Target, reverse transcriptase from Littorina saxatilis: MHRIIFRLRTGHCCLKAHLRGIGVAESATCDCGEGDQTPEHVLQACPLLDQLRIQTWPDPTDLRTKMWGALEDLERTSMFVASSGFRA

Starting minibinder, 73 residues: SEFARLFLAVLVKIRDVARNPEAEEEEVKEIVDELVDALRDRLSPSQARFMRRFLKGIITVKFEERERERRSQ

The predicted pose of the binder on its target:
Amino acid sequence: MHRIIFRLRTGHCCLKAHLRGIGVAESATCDCGEGDQTPEHVLQACPLLDQLRIQTWPDPTDLRTKMWGALEDLERTSMFVASSGFRA
Amino acid sequence: SEFARLFLAVLVKIRDVARNPEAEEEEVKEIVDELVDALRDRLSPSQARFMRRFLKGIITVKFEERERERRSQ
């Protein structure tokens, strides 16, 4: 159980502000400027994805269904995330 | 796409692991790292980073809901 403690002691937490100057995009912050790339932000709120979200879920769909629903729900979520471009 | 299929496979696995009431949040997060590491040859570095962060975030939300539900009981 020392791996987590060791990482924190030797770890260089790559905060976004520290990485901007060296050009490495280690960032949880979303390019929309409205928050971090959390599941709630990406799946429910990010304005860059509004059209894709409406296409993927025509009816309002809650966060737990998108993250932990049936296989069909997870298939939609996987297609949405893959189409979002955040992993490029 | 291949990323969509790999993401789905990991998401389904994590959903199933987290259903075990004895599973702990950090154990499930370590399983994310193991699964993404196993897919390294099929993911770009940015894809792997995103998958780790996003899936660990999903696990955080699940365990917060689980704790809230236990307190409501």
């Amino acid at each position: 159980m020392h791996r987590i403690i060791f990482r924190l002691r030797t770890g260089h937490c790559c905060l976004k502000a520290h990485l901007r100057g060296i050009g490495v995009a280690e960032s949880a912050t979303c390019d929309c400027g409205e928050g971090d790339q959390t599941p709630e932000h990406v799946l429910q709120a990010c304005p860059l994805l509004d059209q894709l979200r409406i296409q993927t879920w025509p009816d309002p769909t809650d966060l737990r269904t998108k993250m932990w629903g049936a296989l069909e729900d997870l298939e939609r979520t996987s297609m949405f995330v893959a189409s979002s471009g955040f992993r490029a | 796409s291949e990323f969509a299929r790999l993401f789905l496979a990991v998401l389904v696995k994590i959903r199933d692991v987290a259903r075990n009431p004895e599973a702990e949040e950090e154990e499930v997060k370590e399983i994310v790292d193991e699964l993404v590491d196993a897919l390294r040859d099929r993911l770009s570095p940015s894809q792997a980073r995103f998958m780790r962060r996003f899936l660990k975030g999903i696990i955080t939300v699940k365990f917060e809901e689980r704790e809230r539900e236990r307190r409501s009981q």

All structures and outcomes here come from computation, and none has been measured in an experiment.

## Variant 1: S46A, F54W, G57A

On binder helix 3, S46 hydrogen-bonds to the backbone of target R87, F54 rests against target P39, V42, L43 and V81, and G57 grazes P39. Together, the substitutions are predicted to be severely damaging. No reliable binding pose emerges, and the three effects cannot be separated.

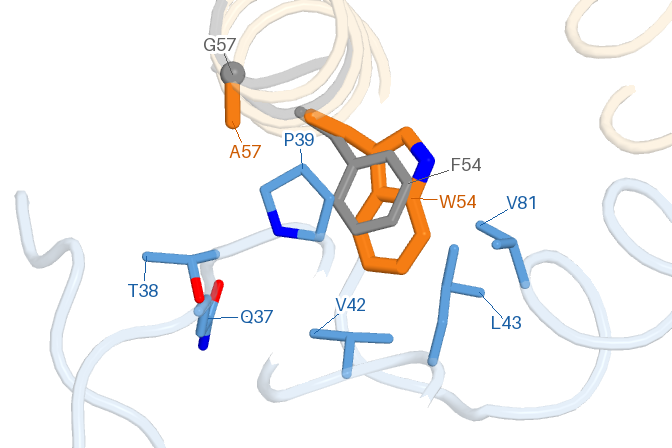
F54W and G57A on the earlier pose, with old side chains gray, new ones orange, and target residues, including P39, V42 and L43, blue. Throughout, dashed lines are the polar contacts of just the one model drawn; only those that persist from model to model count as bonds in the text.

## Variant 2: F54W

Only binder F54 changes, within the hydrophobic patch of target P39, V42, L43 and V81. The variant is a far poorer predicted binder than the starting design. It has no dependable pose, probably because the larger indole does not fit where the phenyl ring sits. This substitution could by itself account for variant 1.

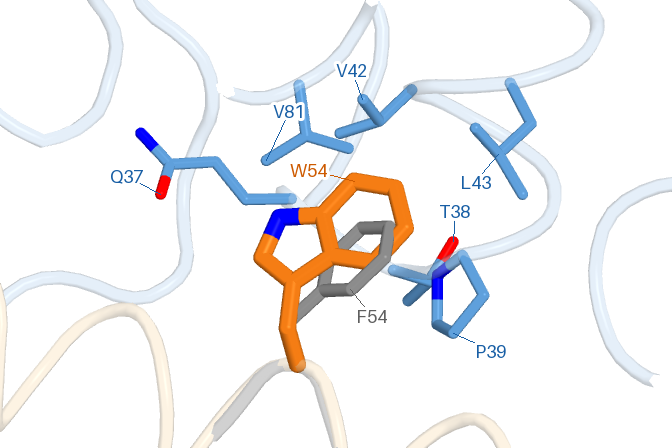
F54W on the earlier pose, among target P39, V42, L43 and V81.

## Variant 3: L11A

L11, on binder helix 1, leans on target L74. Shortening it to alanine is expected to hurt badly, so the starting design remains the running best. The complex becomes uncertain, which suggests that, with the rest of the sequence as it stands, the leucine supplies needed packing.

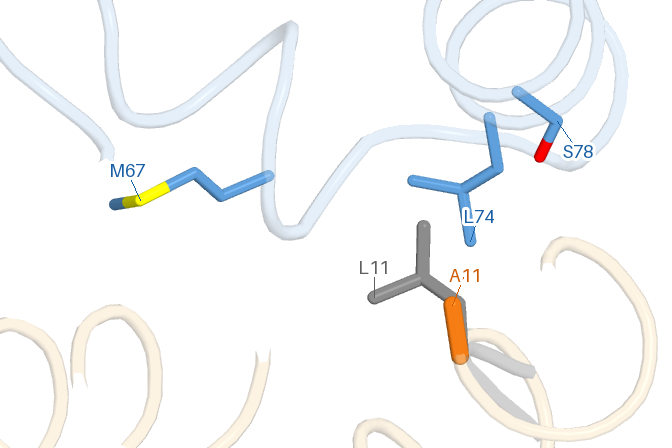
L11A on the earlier pose, near target M67, L74 and S78.

## Variant 4: L8F, V12W, F54Y

On binder helix 1, L8 contacts target L74 and E75, and V12 brushes target L71 and L74; binder F54 occupies the patch around target V42. This set is predicted to be highly damaging. The binder cannot be placed with confidence. All three side chains grow, so crowding is plausible, though its source is unresolved.

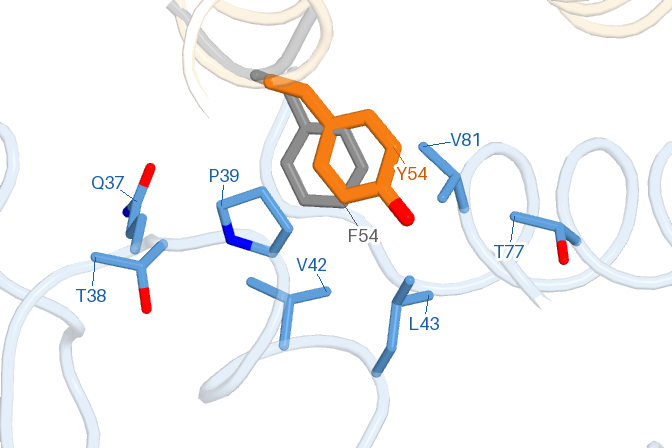
F54Y on the earlier pose, beside target P39, V42, L43 and V81.

## Variant 5: I58A

I58, on binder helix 3, lies against target P39, M67 and W68. Alanine here is predicted to be advantageous, and I58A is carried forward in the new running best.

A58 keeps P39 and M67 but no longer reaches W68. Binder F54 gains target T38 and M67, and binder L11 gains target T77, while binder F3 and F50 lose their packing on target R87 and binder S46 loses its hydrogen bond. Removing the branched side chain may let the neighbouring hydrophobic residues settle more closely.

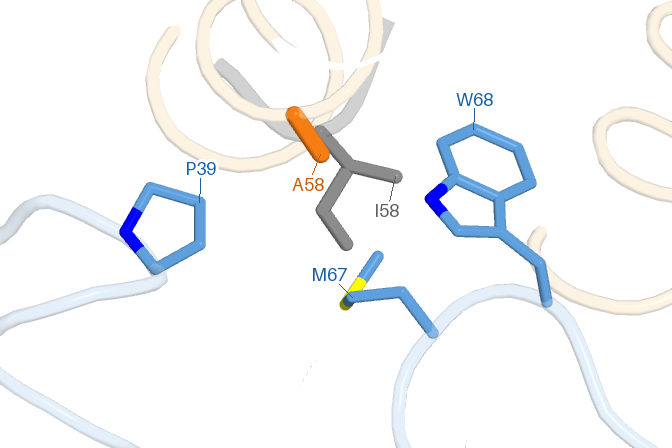
I58A facing target P39, M67 and W68.

## Variant 6: S46A

In the running best, S46 of binder helix 3 touches target R87. The substitution is predicted to be tolerated, with no clear gain, and is not kept. A46 only skims target R87 and A88. The serine's hydrogen bond is already absent after I58A, so its hydroxyl probably contributes little.

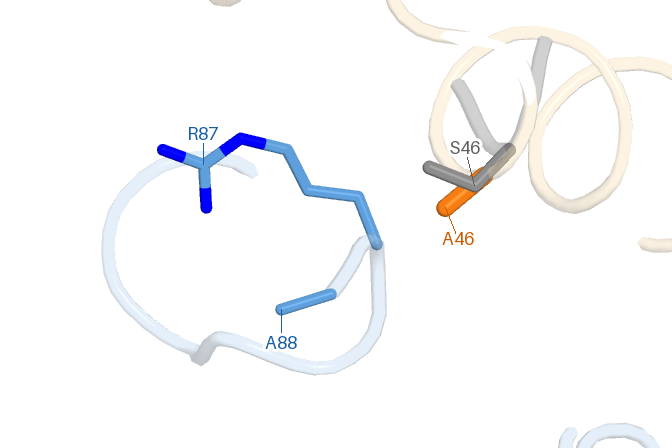
S46A next to target R87 and A88.

## Variant 7: L11A, E22R, F54W

Binder L11 now contacts target M67, L74 and T77, and binder F54 contacts target T38, P39, V42, L43 and M67. E22, in a binder loop, has no consistent target partner. The combination is expected to hurt greatly. No trustworthy pose results; L11A and F54W are each damaging in the starting design, and either may contribute here.

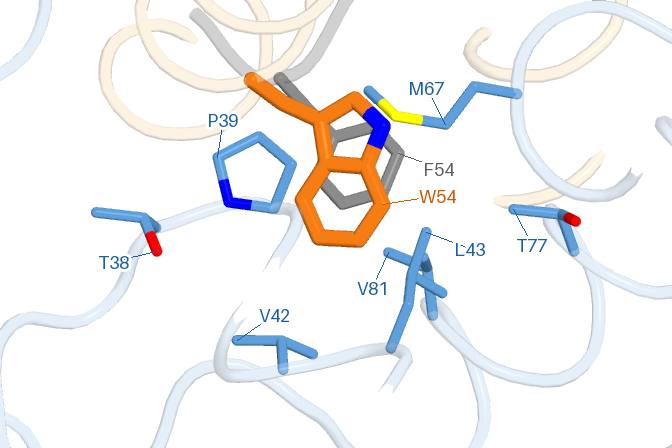
F54W surrounded by target T38, P39, V42, L43 and M67.

## Variant 8: A4P, V12L, F54Y

On binder helix 1, A4 lightly touches target S78 and A82, and V12 grazes target L71 and L74; binder F54 fills its hydrophobic patch. Predicted binding is far poorer than for the running best, and the pose is unresolved. Proline may disrupt the helix, and tyrosine may push a hydroxyl into nonpolar surroundings, but neither is tested alone.

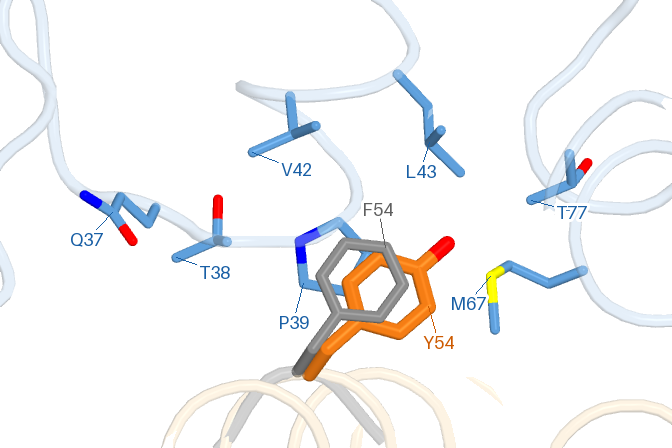
F54Y on the earlier pose, among target P39, V42, L43 and M67.

## Variant 9: F7L, L11F, I59L

F7 of binder helix 1 rests on target S78 and V81, and binder L11 on target M67, L74 and T77. I59 of binder helix 3 just reaches target W68. These substitutions are predicted to be very damaging.

L7 keeps the same partners, F11 loses L74, and L59 packs against W68. The binder shifts, separating its A18 from target W68 and its F54 from target T38. Moving aromatic bulk from position 7 to 11 may seat helix 1 less well.

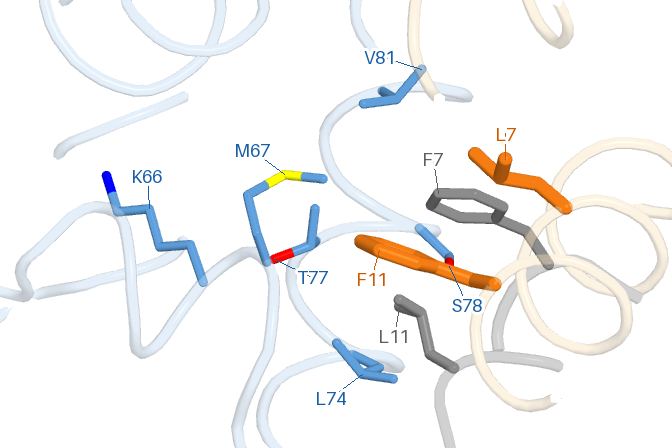
L11F and F7L against target M67, L74, T77, S78 and V81.

## Variant 10: F54M, I59F, K62F

All three sites are on binder helix 3: F54 sits in the patch around target V42, I59 brushes target W68, and K62 lies along that tryptophan. The result is a much poorer predicted binder.

M54 retains target P39, V42 and L43 but loses T38 and M67. Both new phenylalanines contact W68, as does binder A58; binder S46 regains its hydrogen bond and binder R53 packs against target Q37. These additions may not make up for losing the rigid ring at 54.

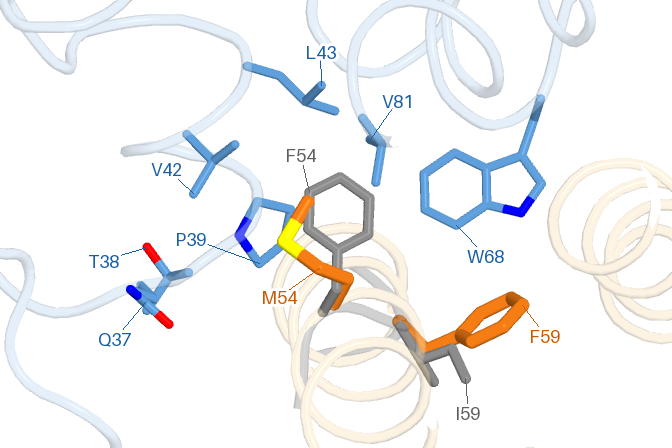
F54M and I59F near target P39, V42, L43 and W68, with the old binder laid onto the new pose.

## Variant 11: L8D

L8 of binder helix 1 covers target L74 and E75. Aspartate in its place is expected to hurt severely. No credible pose remains, likely because the substitution removes hydrophobic cover from L74 and puts a negative charge beside E75.

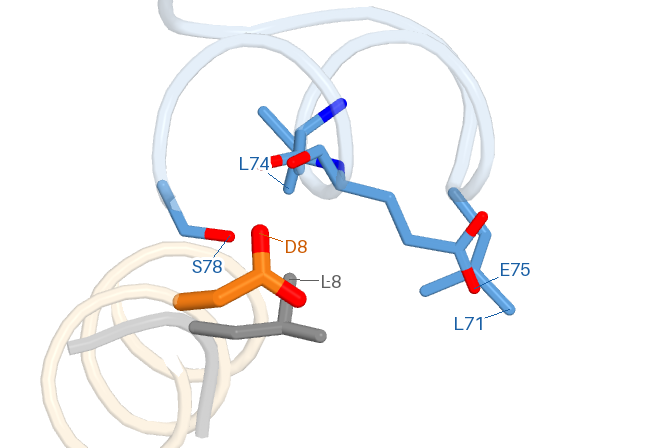
L8D on the earlier pose, by target L71, L74, E75 and S78.

## Variant 12: L8N, R19M, Q47D

Binder L8 contacts target L74 and E75, while R19, further along helix 1, skims target W68 and G69. Q47 of binder helix 3 touches target A88. The set is predicted to be strongly damaging and yields no reliable complex. Asparagine is neutral, so the result fits a need for nonpolar packing at position 8, although the other substitutions may share responsibility.

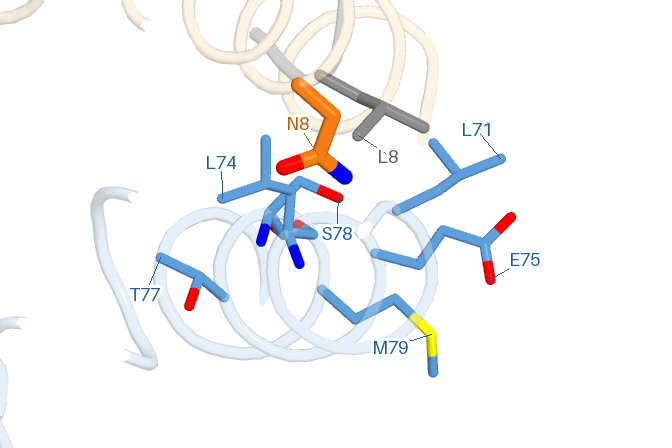
L8N on the earlier pose, near target L71, L74, E75 and S78.

## Variant 13: A18S

A18, on binder helix 1, touches target W68. Serine is predicted to be neutral, and the running best is unchanged. S18 keeps the contact, suggesting that this site can take a small polar side chain as readily as alanine.

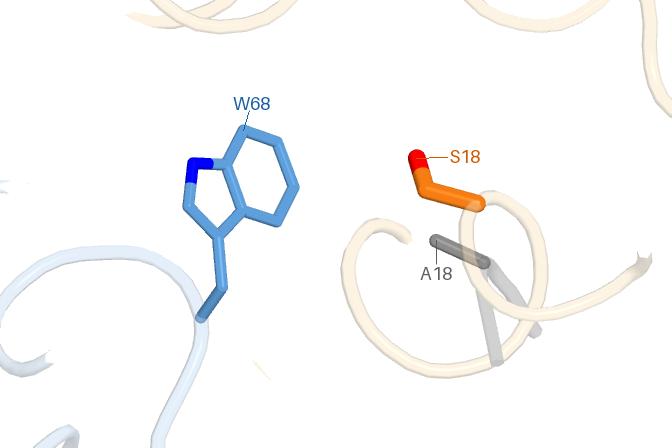
A18S beside target W68.

## Variant 14: L6P, L35A, A58I

Binder L6 (helix 1) and L35 (helix 2) make no lasting target contact, while binder A58 meets target P39 and M67. This variant is a poorer predicted binder than the running best. I58 regains target W68, reversing the helpful change of variant 5. Proline within a helix and the loss of a leucine may also weaken the binder's own fold.

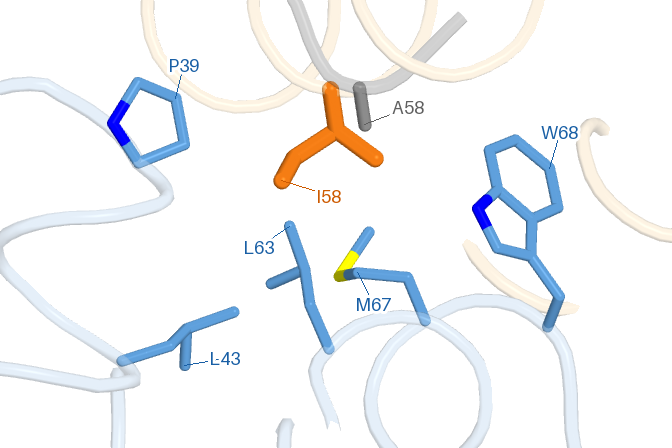
A58I among target P39, M67 and W68.

## Variant 15: A18G, A58S, K62I

Binder A18 and K62 both contact target W68, and binder A58 contacts target P39 and M67. Changing all three is expected to hurt substantially.

G18 nearly loses W68, while S58 and I62 keep their partners. Binder R19 gains a hydrogen bond to the W68 backbone, and binder F63 packs against that residue. The contacts alone do not explain so large a drop; glycine may loosen helix 1, or serine may suit its nonpolar site poorly.

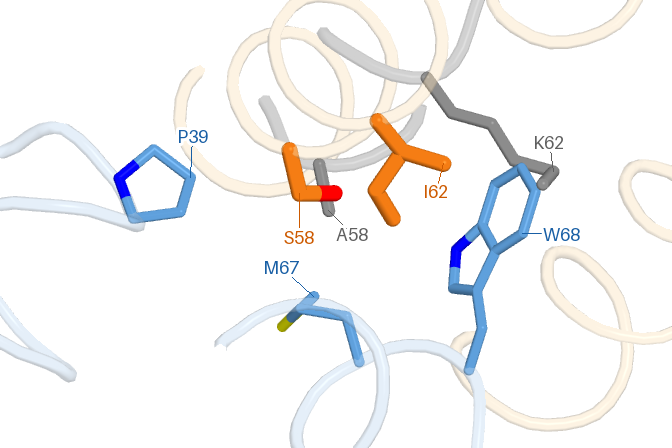
A58S and K62I with target P39, M67 and W68.

## Variant 16: L11A, E30R, G57A

Binder L11 lies against target M67, L74 and T77. E30, on binder helix 2, has no stable target contact, and G57, on helix 3, grazes target P39. The combination is predicted to be advantageous, and all three substitutions join I58A in the running best.

A11 only brushes L74, but binder V12 now packs against it. A57 rests on P39, and R30 still has no steady partner. Alanine at 57 may add contact and stiffen the helix. Given variant 3, the cost of L11A seems to depend on context: alanines at 57 and 58 may allow a fit that no longer needs the leucine. No single substitution can be credited.

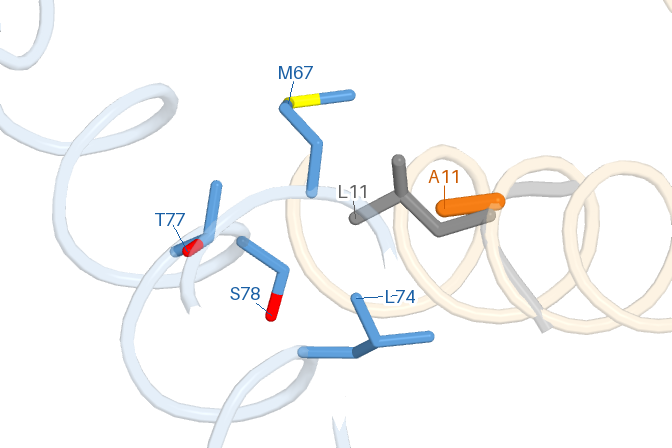
L11A opposite target M67, L74, T77 and S78.

## Variant 17: V61M

In the running best, V61 of binder helix 3 makes no consistent target contact. Methionine is predicted to be tolerated without clear benefit and is not carried forward. M61 reaches target E40 and L63, but the cost of ordering a flexible side chain may offset the added packing.

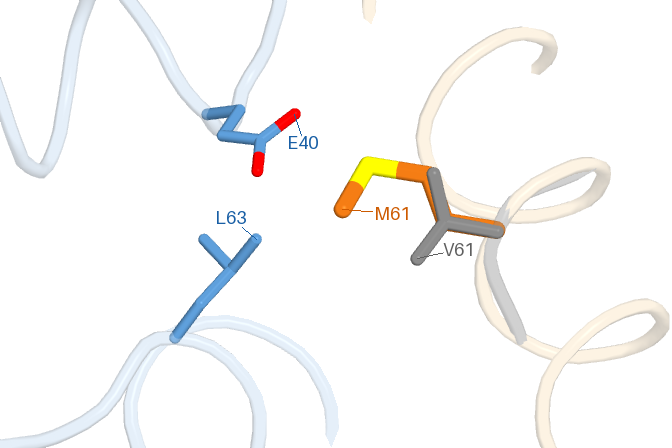
V61M near target E40 and L63, with the old binder laid onto the new pose.

## Final design

The overall best is variant 16, a far better predicted binder than the starting design, with a confidently modelled interface.

It carries L11A, E30R, G57A and I58A: SEFARLFLAVAVKIRDVARNPEAEEEEVKRIVDELVDALRDRLSPSQARFMRRFLKAAITVKFEERERERRSQ

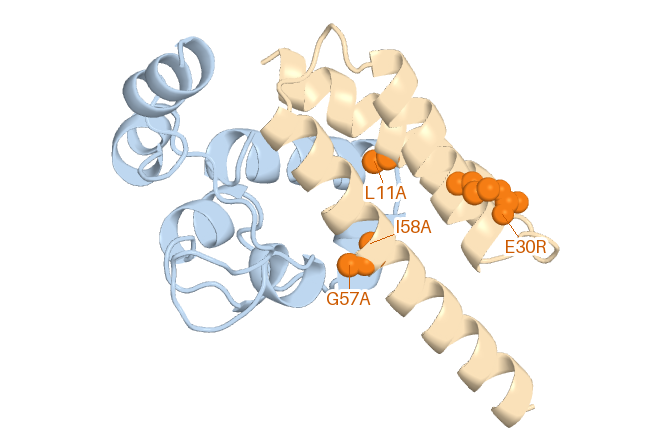
The final complex, with the target pale blue, the binder pale orange and side chains that differ from the start as orange spheres.

## What this target wants

The predictions favor a close hydrophobic fit by binder helices 1 and 3. Phenylalanine is preferred at 54, against target T38, P39, V42, L43, M67 and V81, and leucine at 8, against target L74 and E75. Alanine suits 58 better than isoleucine. Alanines at 11 and 57 are favored in the final combination, although L11A alone is damaging in the starting design.

Other modelled contacts are not tested individually. Binder F3, F7 and F50 cover the region of target S78, V81, A82 and F86, and binder I14, R15 and K62 surround target W68. Salt bridges join binder R49 to target E26, and binder E65 and E69 to target R64.

The predictions argue against tryptophan at 54 and aspartate at 8. Tyrosine or methionine at 54, asparagine or phenylalanine at 8, and proline in helix 1 also fare poorly, though they appear only in combinations. Extra contacts with target W68 are no guarantee of better predicted binding; the favored design keeps binder F54 well seated, with small nonpolar side chains a helical turn away.